# Mutating a minibinder against a TfoX/Sxy family protein

Target, a Burkholderiales TfoX/Sxy family protein or one domain of it: MIDRPVSIASLPNLGPKSEAALHTAGIHCVQELQKLGAVAAYVLIKRSGAPASLNLLWAIEGALTNLPWQVVAREHRTSLLLALEDYERTGWNAPRCKHSVTPF

Starting binder, 87 residues: PPPGLAPNLSPDVRERLKKVTMREETEDMISLVERFRRDPGMSEAEFQAKLAQIGADLVINMLGVGASPEEAAAALAALRARSRALQ

The predicted pose of the binder on its target:
């Protein structure tokens, strides 16, 4: 049996509004979200013009790591913000950027 | 409230963290202002009171992440400019 894409709305921390924002950004299933990671997904949502906030960043990371978003906001805030800064400055996306040490 | 900047970061890392945190929190507060502006149950007086409170919180948060007074003032100016554009 070929596995079908898993719906984003089935993840913890994420619901229909989060799914709609991710869909607007071109992210359609859990498998795609897992490959991108929370930082890249958050940036794509912001660039798409969909509503985004730091709570969404925490929620996506929590969904991917099976943690409540409140735990992420408390315990992983610094690492995620630094990863966000790195991603935006360099274009680096660690889950997908095997070709790129300097992506531009 | 979550903790601010982590202690013992190198100066380069602290500066990078400060800049990204300032930007993201300012954008969050701008988004909050947009929600209040669109709230049909909110009077203009209530909106201006909320805007003043959000502005005060923004300055406090900017100083808490290590922004200079000049940087905090710039963030507040950006919030106020966005609020005027929404009217």
């Amino acid at each position: 049996m070929i596995d079908r894409p898993v719906s984003i709305a089935s993840l913890p921390n994420l619901g229909p509004k989060s799914e709609a924002a991710l869909h607007t950004a071109g992210i359609h299933c859990v498998q795609e979200l897992q490959k991108l990671g929370a930082v890249a997904a958050y940036v794509l949502i912001k660039r798409s013009g969909a509503p985004a906030s730091l709570n969404l960043l925490w929620a996506i990371e929590g969904a991917l790591t099976n943690l409540p978003w409140q735990v992420v906001a408390r315990e992983h805030r610094t690492s995620l913000l630094l990863a966000l800064e790195d991603y935006e400055r360099t274009g680096w996306n660690a889950p997908r950027c095997k070709h790129s040490v300097t992506p531009f | 409230p979550p903790p601010g900047l982590a202690p013992n970061l190198s100066p380069d890392v602290r500066e990078r963290l400060k800049k990204v945190t300032m930007r993201e929190e300012t954008e969050d507060m701008i988004s909050l202002v947009e929600r209040f502006r669109r709230d049909p149950g909110m009077s203009e007086a209530e909106f201006q009171a909320k805007l003043a409170q959000i502005g005060a919180d923004l300055v406090i948060n900017m100083l808490g992440v290590g922004a200079s007074p000049e940087e905090a003032a710039a963030a507040l100016a950006a919030l106020r400019a966005r609020s005027r554009a929404l009217q």

The binder's first helix lay across a hydrophobic target patch of Tyr42, Leu54, Leu81, Leu82 and Leu84. Around it were the target's basic Lys46 and Arg77, acidic Glu85 and Glu88, and a loop containing Ser53.

Every structure and outcome here was a computed prediction about the interface, and none was measured in a laboratory. Each binder mutant was compared with the reference, the best design up to that point.

## V13L and R16K

Val13 touched target Leu82, and Arg16 formed a salt bridge with target Glu85. The mutant scored far below the starting design and could not be placed reliably. Lysine kept the charge, so arginine's reach may have mattered, or the larger leucine may have crowded the interface.

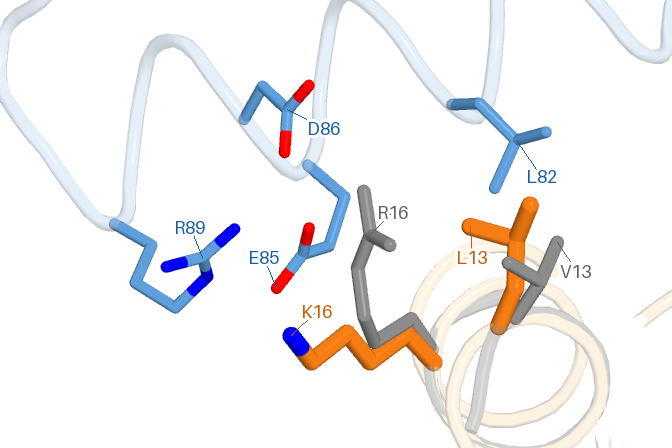
R16K and V13L laid onto the earlier pose near target Leu82 and Glu85, with old side chains gray, new ones orange and target residues blue. Here and below, any dashes link polar atoms that lie close in one sampled model; only those that persist from model to model count as bonds in the text.

## V20I and E27Q

Val20 rested against target Leu81, Leu84 and Glu85, while Glu27 paired with target Lys46. This pair scored below the reference, with an uncertain binding mode. Added bulk or the lost negative charge could have been responsible.

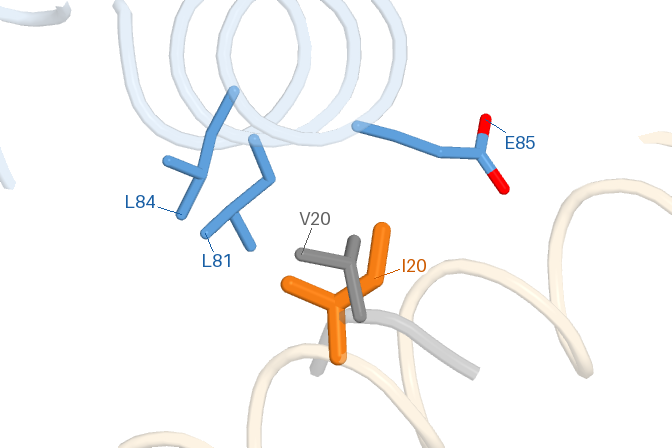
V20I beside target Leu81, Leu84 and Glu85.

## E24Y and D28E

Glu24 lay against target Tyr42, Leu54 and Leu84, hydrogen-bonding to Tyr42 and pairing with Lys46, close to the like-charged Glu88. Asp28 touched target Ser53 and hydrogen-bonded to the Leu54 backbone. The mutant scored far above the reference and replaced it.

Tyr24 filled the same site and hydrogen-bonded to Glu88. The longer Glu28 spread along target Pro51, Ala52 and Ser53, bonding to the Ala52 backbone. The binder shifted, losing Glu25's salt bridge with target Arg77 but bringing Asn61 and Val65 of its second helix onto that arginine. This broader footprint probably helped, though neither mutation could take sole credit.

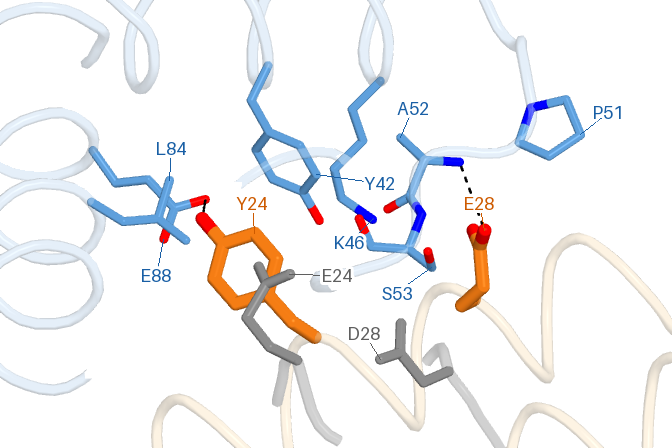
E24Y and D28E with target Tyr42, Lys46, Glu88 and the Pro51–Ser53 loop.

## P7R and Y24E

Pro7, in a binder loop, touched target Thr78, and Tyr24 bonded to target Glu88. Together the mutations scored far below the reference. Arg7 found no lasting partner, Glu24 regained its bonds to Tyr42 and Lys46, and Glu28 let go of target Ala52. The cost could have come from either position.

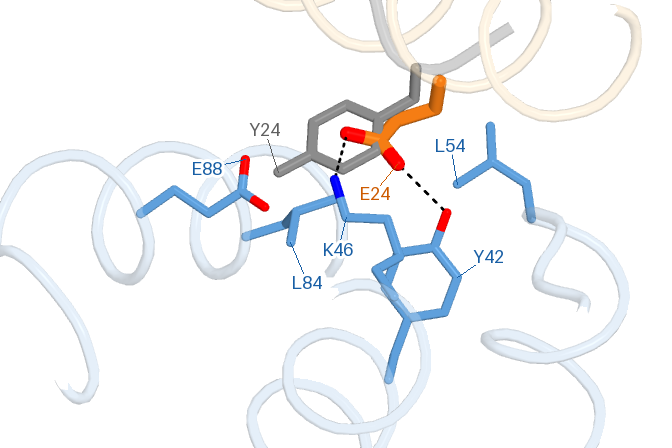
Y24E among target Tyr42, Lys46, Leu54, Leu84 and Glu88.

## R16P and R35H

Arg16 paired with target Glu85, and Arg35 leaned on target Pro51. The score fell far below the reference, and no dependable pose emerged. Proline removes the charge and disrupts helices, making it a likely contributor.

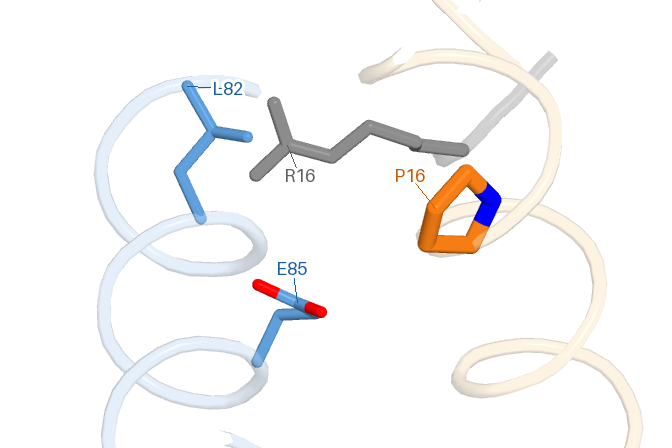
R16P near target Leu82 and Glu85.

## P7L and E28M

Pro7 met target Thr78, while Glu28 bonded to the target's Ala52 backbone. This mutant scored below the reference. Leu7 made no persistent contact, and Met28 covered the same loop without the hydrogen bond. Either loss might have explained the drop.

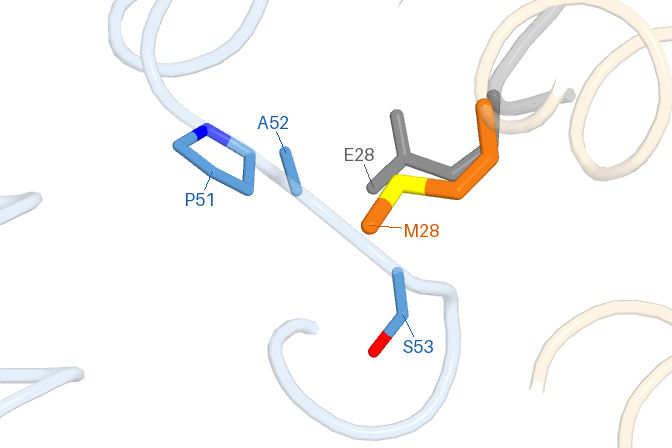
E28M against target Pro51, Ala52 and Ser53.

## R23M and E28I

Arg23 only grazed target Glu88, whereas Glu28 lined the target's Pro51–Ser53 loop. The result was far below the reference, with the placement unresolved. Two charged groups were gone, and branched isoleucine may have fitted the loop poorly.

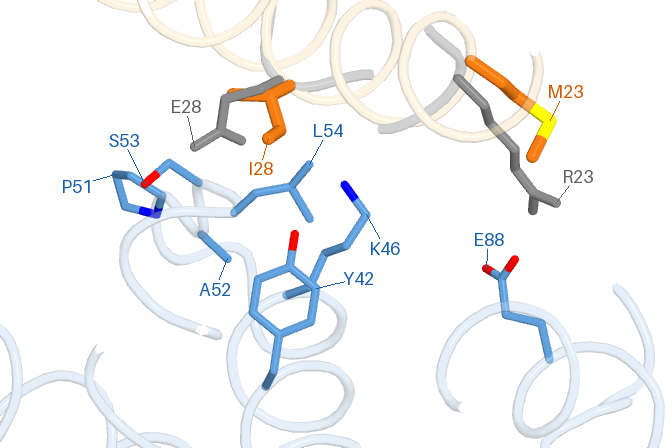
E28I and R23M laid onto the earlier pose, near target Pro51–Leu54 and Glu88.

## V13A and Y24E

Val13 touched target Leu82, and Tyr24 sat between target Tyr42, Lys46 and Glu88. The mutant scored above the reference and took its place, carrying Ala13, Glu24 and Glu28 forward.

Ala13 made no regular contact. Glu24 again bonded to Tyr42 and Lys46, and Glu28 withdrew from Ala52. Y24E had behaved the same way alongside P7R, so the opposite outcomes pointed to the accompanying mutations: Arg7 was harmful, Ala13 helpful, or both. A smaller residue may have let the helix settle better, although the contacts did not show why.

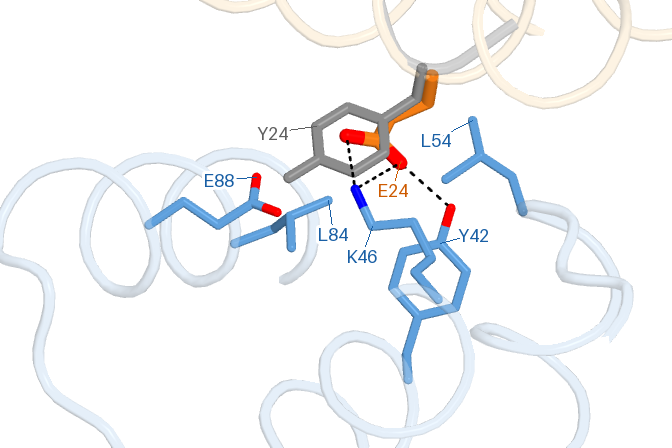
Y24E with target Tyr42, Lys46, Leu54, Leu84 and Glu88.

## R16N and N61W

Arg16 now bridged both Glu85 and Asp86 of the target, and Asn61 hydrogen-bonded to target Arg77. Replacing them scored far below the reference and left the complex ill-defined. Asparagine could not form those salt bridges, and tryptophan may have been too bulky.

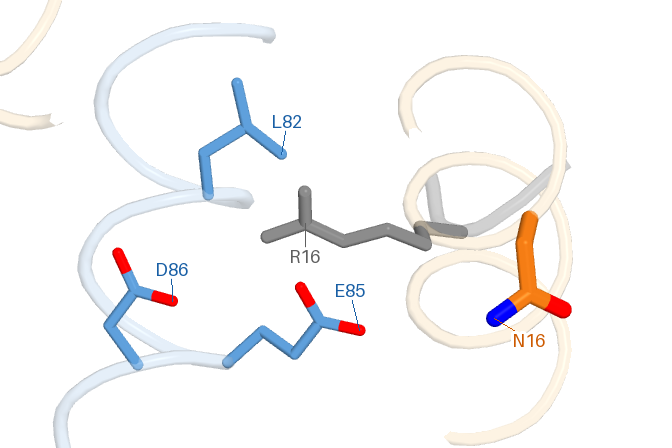
R16N laid onto the earlier pose, near target Leu82, Glu85 and Asp86.

## Q48E and A81R

Neither Gln48, in the binder's second helix, nor Ala81, in its third, consistently touched the target. The mutant scored far below the reference. The new residues also stayed clear, yet the binder moved, and its Arg35, Asp57 and Asn61 lost their partners. The contacts left this shift unexplained.

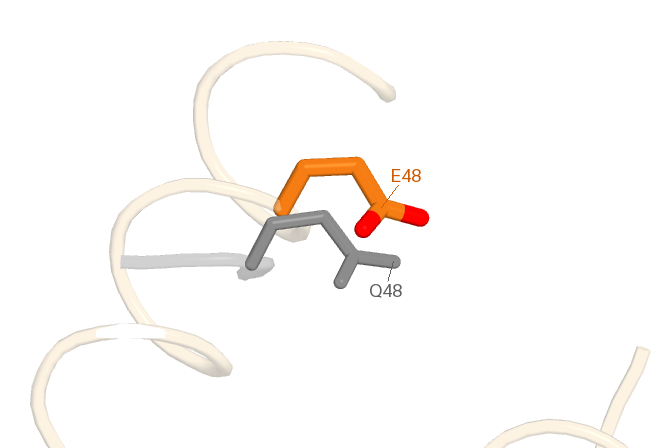
Q48E, with the old binder laid onto the new pose and no target residue near enough to draw.

## R16K and E28I

Arg16 held target Glu85 and Asp86, and Glu28 touched target Ser53. This combination landed far below the reference, without a trustworthy pose. Both mutations had appeared in earlier unresolved mutants, so either could have been the cause.

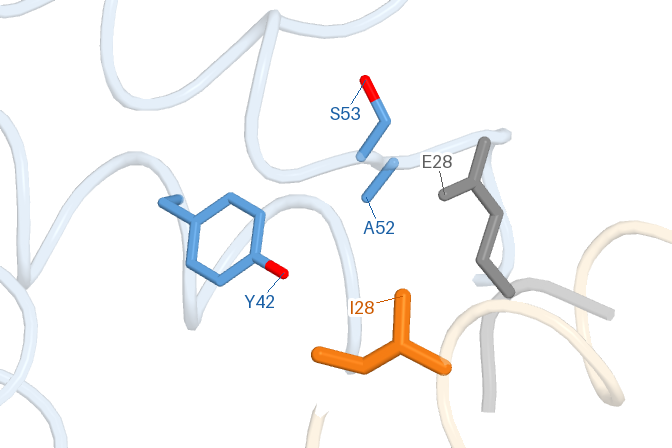
E28I laid onto the earlier pose, near target Tyr42, Ala52 and Ser53.

## L5E and E24D

Leu5, in a binder loop, had no regular target partner, while Glu24 bonded to target Tyr42 and Lys46. The mutant scored far below the reference and had no clear placement. Aspartate, one carbon shorter, may have failed to span the site.

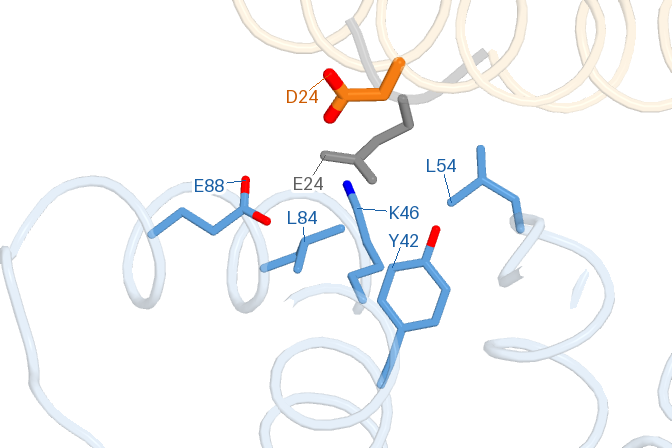
E24D among target Tyr42, Lys46, Leu54, Leu84 and Glu88.

## L5F and N61A

Leu5 stood outside the interface, and Asn61 bonded to target Arg77. The score dropped far below the reference. Neither new residue engaged the target. The binder shifted, Glu25 reclaimed Arg77, and the contacts of Arg35, Asp57 and Val65 vanished, suggesting that Asn61 had helped hold the second helix down.

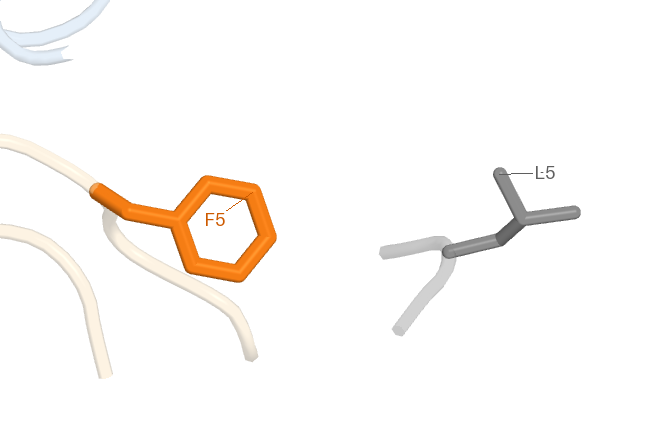
L5F, with the old binder laid onto the new pose and no target residue within drawing range.

## R35I and D57E

Arg35 touched target Pro51, and Asp57 hydrogen-bonded to target Asn55. This mutant came in far below the reference. Both contacts disappeared, and the shifted binder also withdrew Asn61 and Val65 from target Arg77. These peripheral contacts seemed to depend on one another.

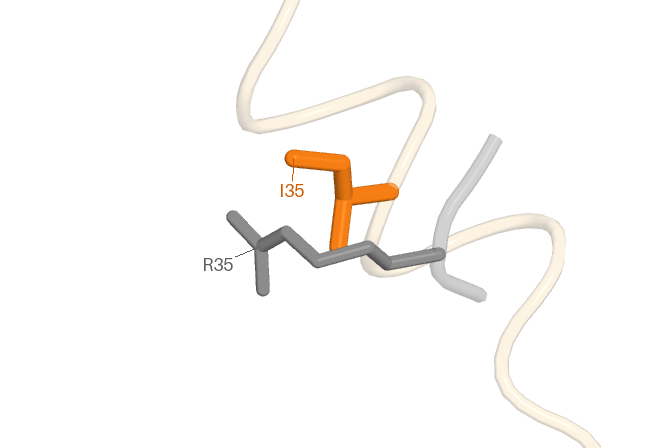
R35I, with the old binder laid onto the new pose and no target residue close enough to show.

## E28D and N61Q

Glu28 met target Ser53, and Asn61 bonded to target Arg77. Exchanging their lengths scored far below the reference. Asp28 recovered its bond to the target's Leu54 backbone, but Gln61 found no partner. The shifted binder gained hydrophobic contacts through Leu9, Val20 and Thr21, which apparently did not offset losing those of Arg35, Asp57 and Val65.

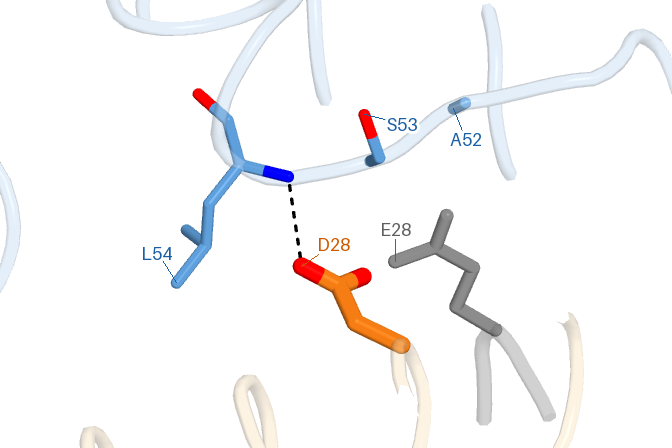
E28D beside target Ala52, Ser53 and Leu54.

## L17W and D57T

Leu17 nestled among target Thr78, Leu81 and Leu82, and Asp57 bonded to target Asn55. The pair scored far below the reference, with no convincing pose. Tryptophan may have overfilled the patch, though the Asp57 carboxylate was lost too.

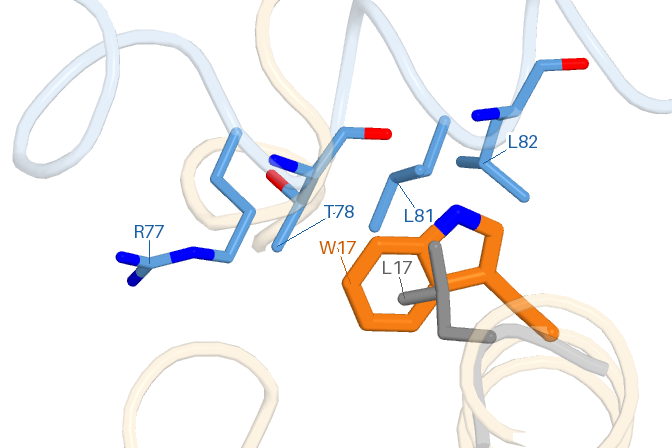
L17W laid onto the earlier pose, near target Arg77, Thr78, Leu81 and Leu82.

## R16N and D57Q

Arg16 paired with target Glu85 and Asp86, and Asp57 with target Asn55. Far below the reference, this mutant also lacked a reliable placement. Every replacement of Arg16 had ended that way, implicating its salt bridges, although it was never mutated alone.

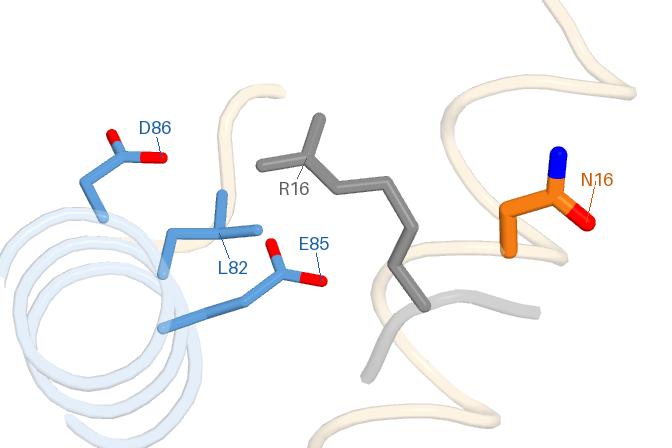
R16N laid onto the earlier pose, beside target Leu82, Glu85 and Asp86.

## E24S and E27M

Both glutamates formed salt bridges with target Lys46, and Glu24 also bonded to target Tyr42. The mutant scored far below the reference. Ser24 reached only target Leu54, and Met27 merely lay against Lys46. Glu28 picked up the lysine, but this seemingly could not make up for the emptied site and Asp57's lost hydrogen bond.

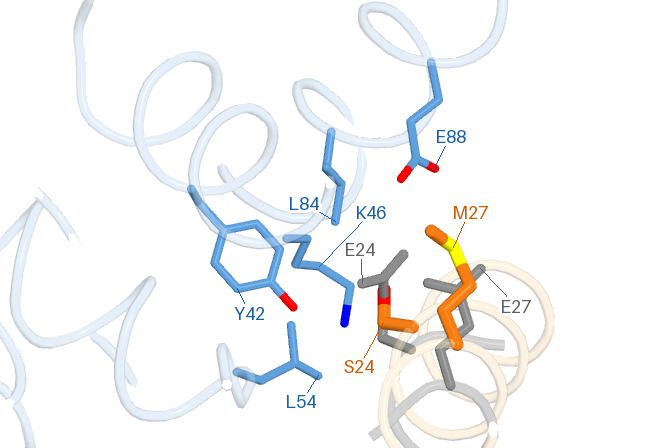
E24S and E27M near target Tyr42, Lys46, Leu54, Leu84 and Glu88.

## E24D and E27I

Glu24 and Glu27 shared target Lys46. With these replacements the score sank far below the reference, and the pose became uncertain. A shortened acid and an uncharged neighbor probably served the lysine poorly.

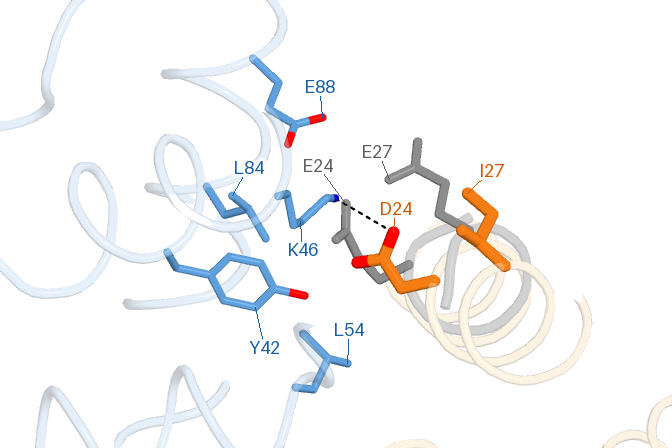
E24D and E27I near target Tyr42, Lys46, Leu54, Leu84 and Glu88.

## The resulting design

The best design was the mutant made with V13A and Y24E: PPPGLAPNLSPDARERLKKVTMREETEEMISLVERFRRDPGMSEAEFQAKLAQIGADLVINMLGVGASPEEAAAALAALRARSRALQ

It differed from the start only by V13A and D28E, scored far above it, and had a confidently predicted interface.

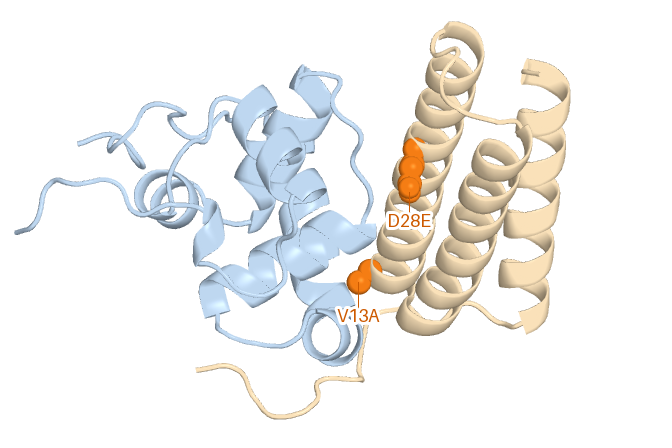
The final complex, with the target pale blue, the binder pale orange and side chains that differ from the start as orange spheres.

## What the predictions favored

On the binder's first helix, the predictions favored Arg16 facing target Glu85 and Asp86, and moderately sized aliphatic residues at 17 and 20 over the target helix spanning Thr78 to Glu85. Position 24 suited a side chain long enough to cover target Tyr42, Leu54 and Leu84 while making a polar bond, as glutamate and tyrosine did. Glu27 supplied a second partner for target Lys46, and Arg23 paired with target Glu88. Both improved designs carried Glu28 at the target's Ser53 loop, and the better one had a small alanine at 13.

The favored pose also placed Arg35 on target Pro51 and engaged the second helix, with Asp57 bonding to target Asn55 and Asn61 and Val65 meeting target Arg77. The predictions argued against replacing Arg16, shortening position 24, putting hydrophobic residues at 27 or 28, enlarging Leu17, and changing Asp57 or Asn61 even conservatively. Because mutations always came in pairs, each single-position preference remained an inference.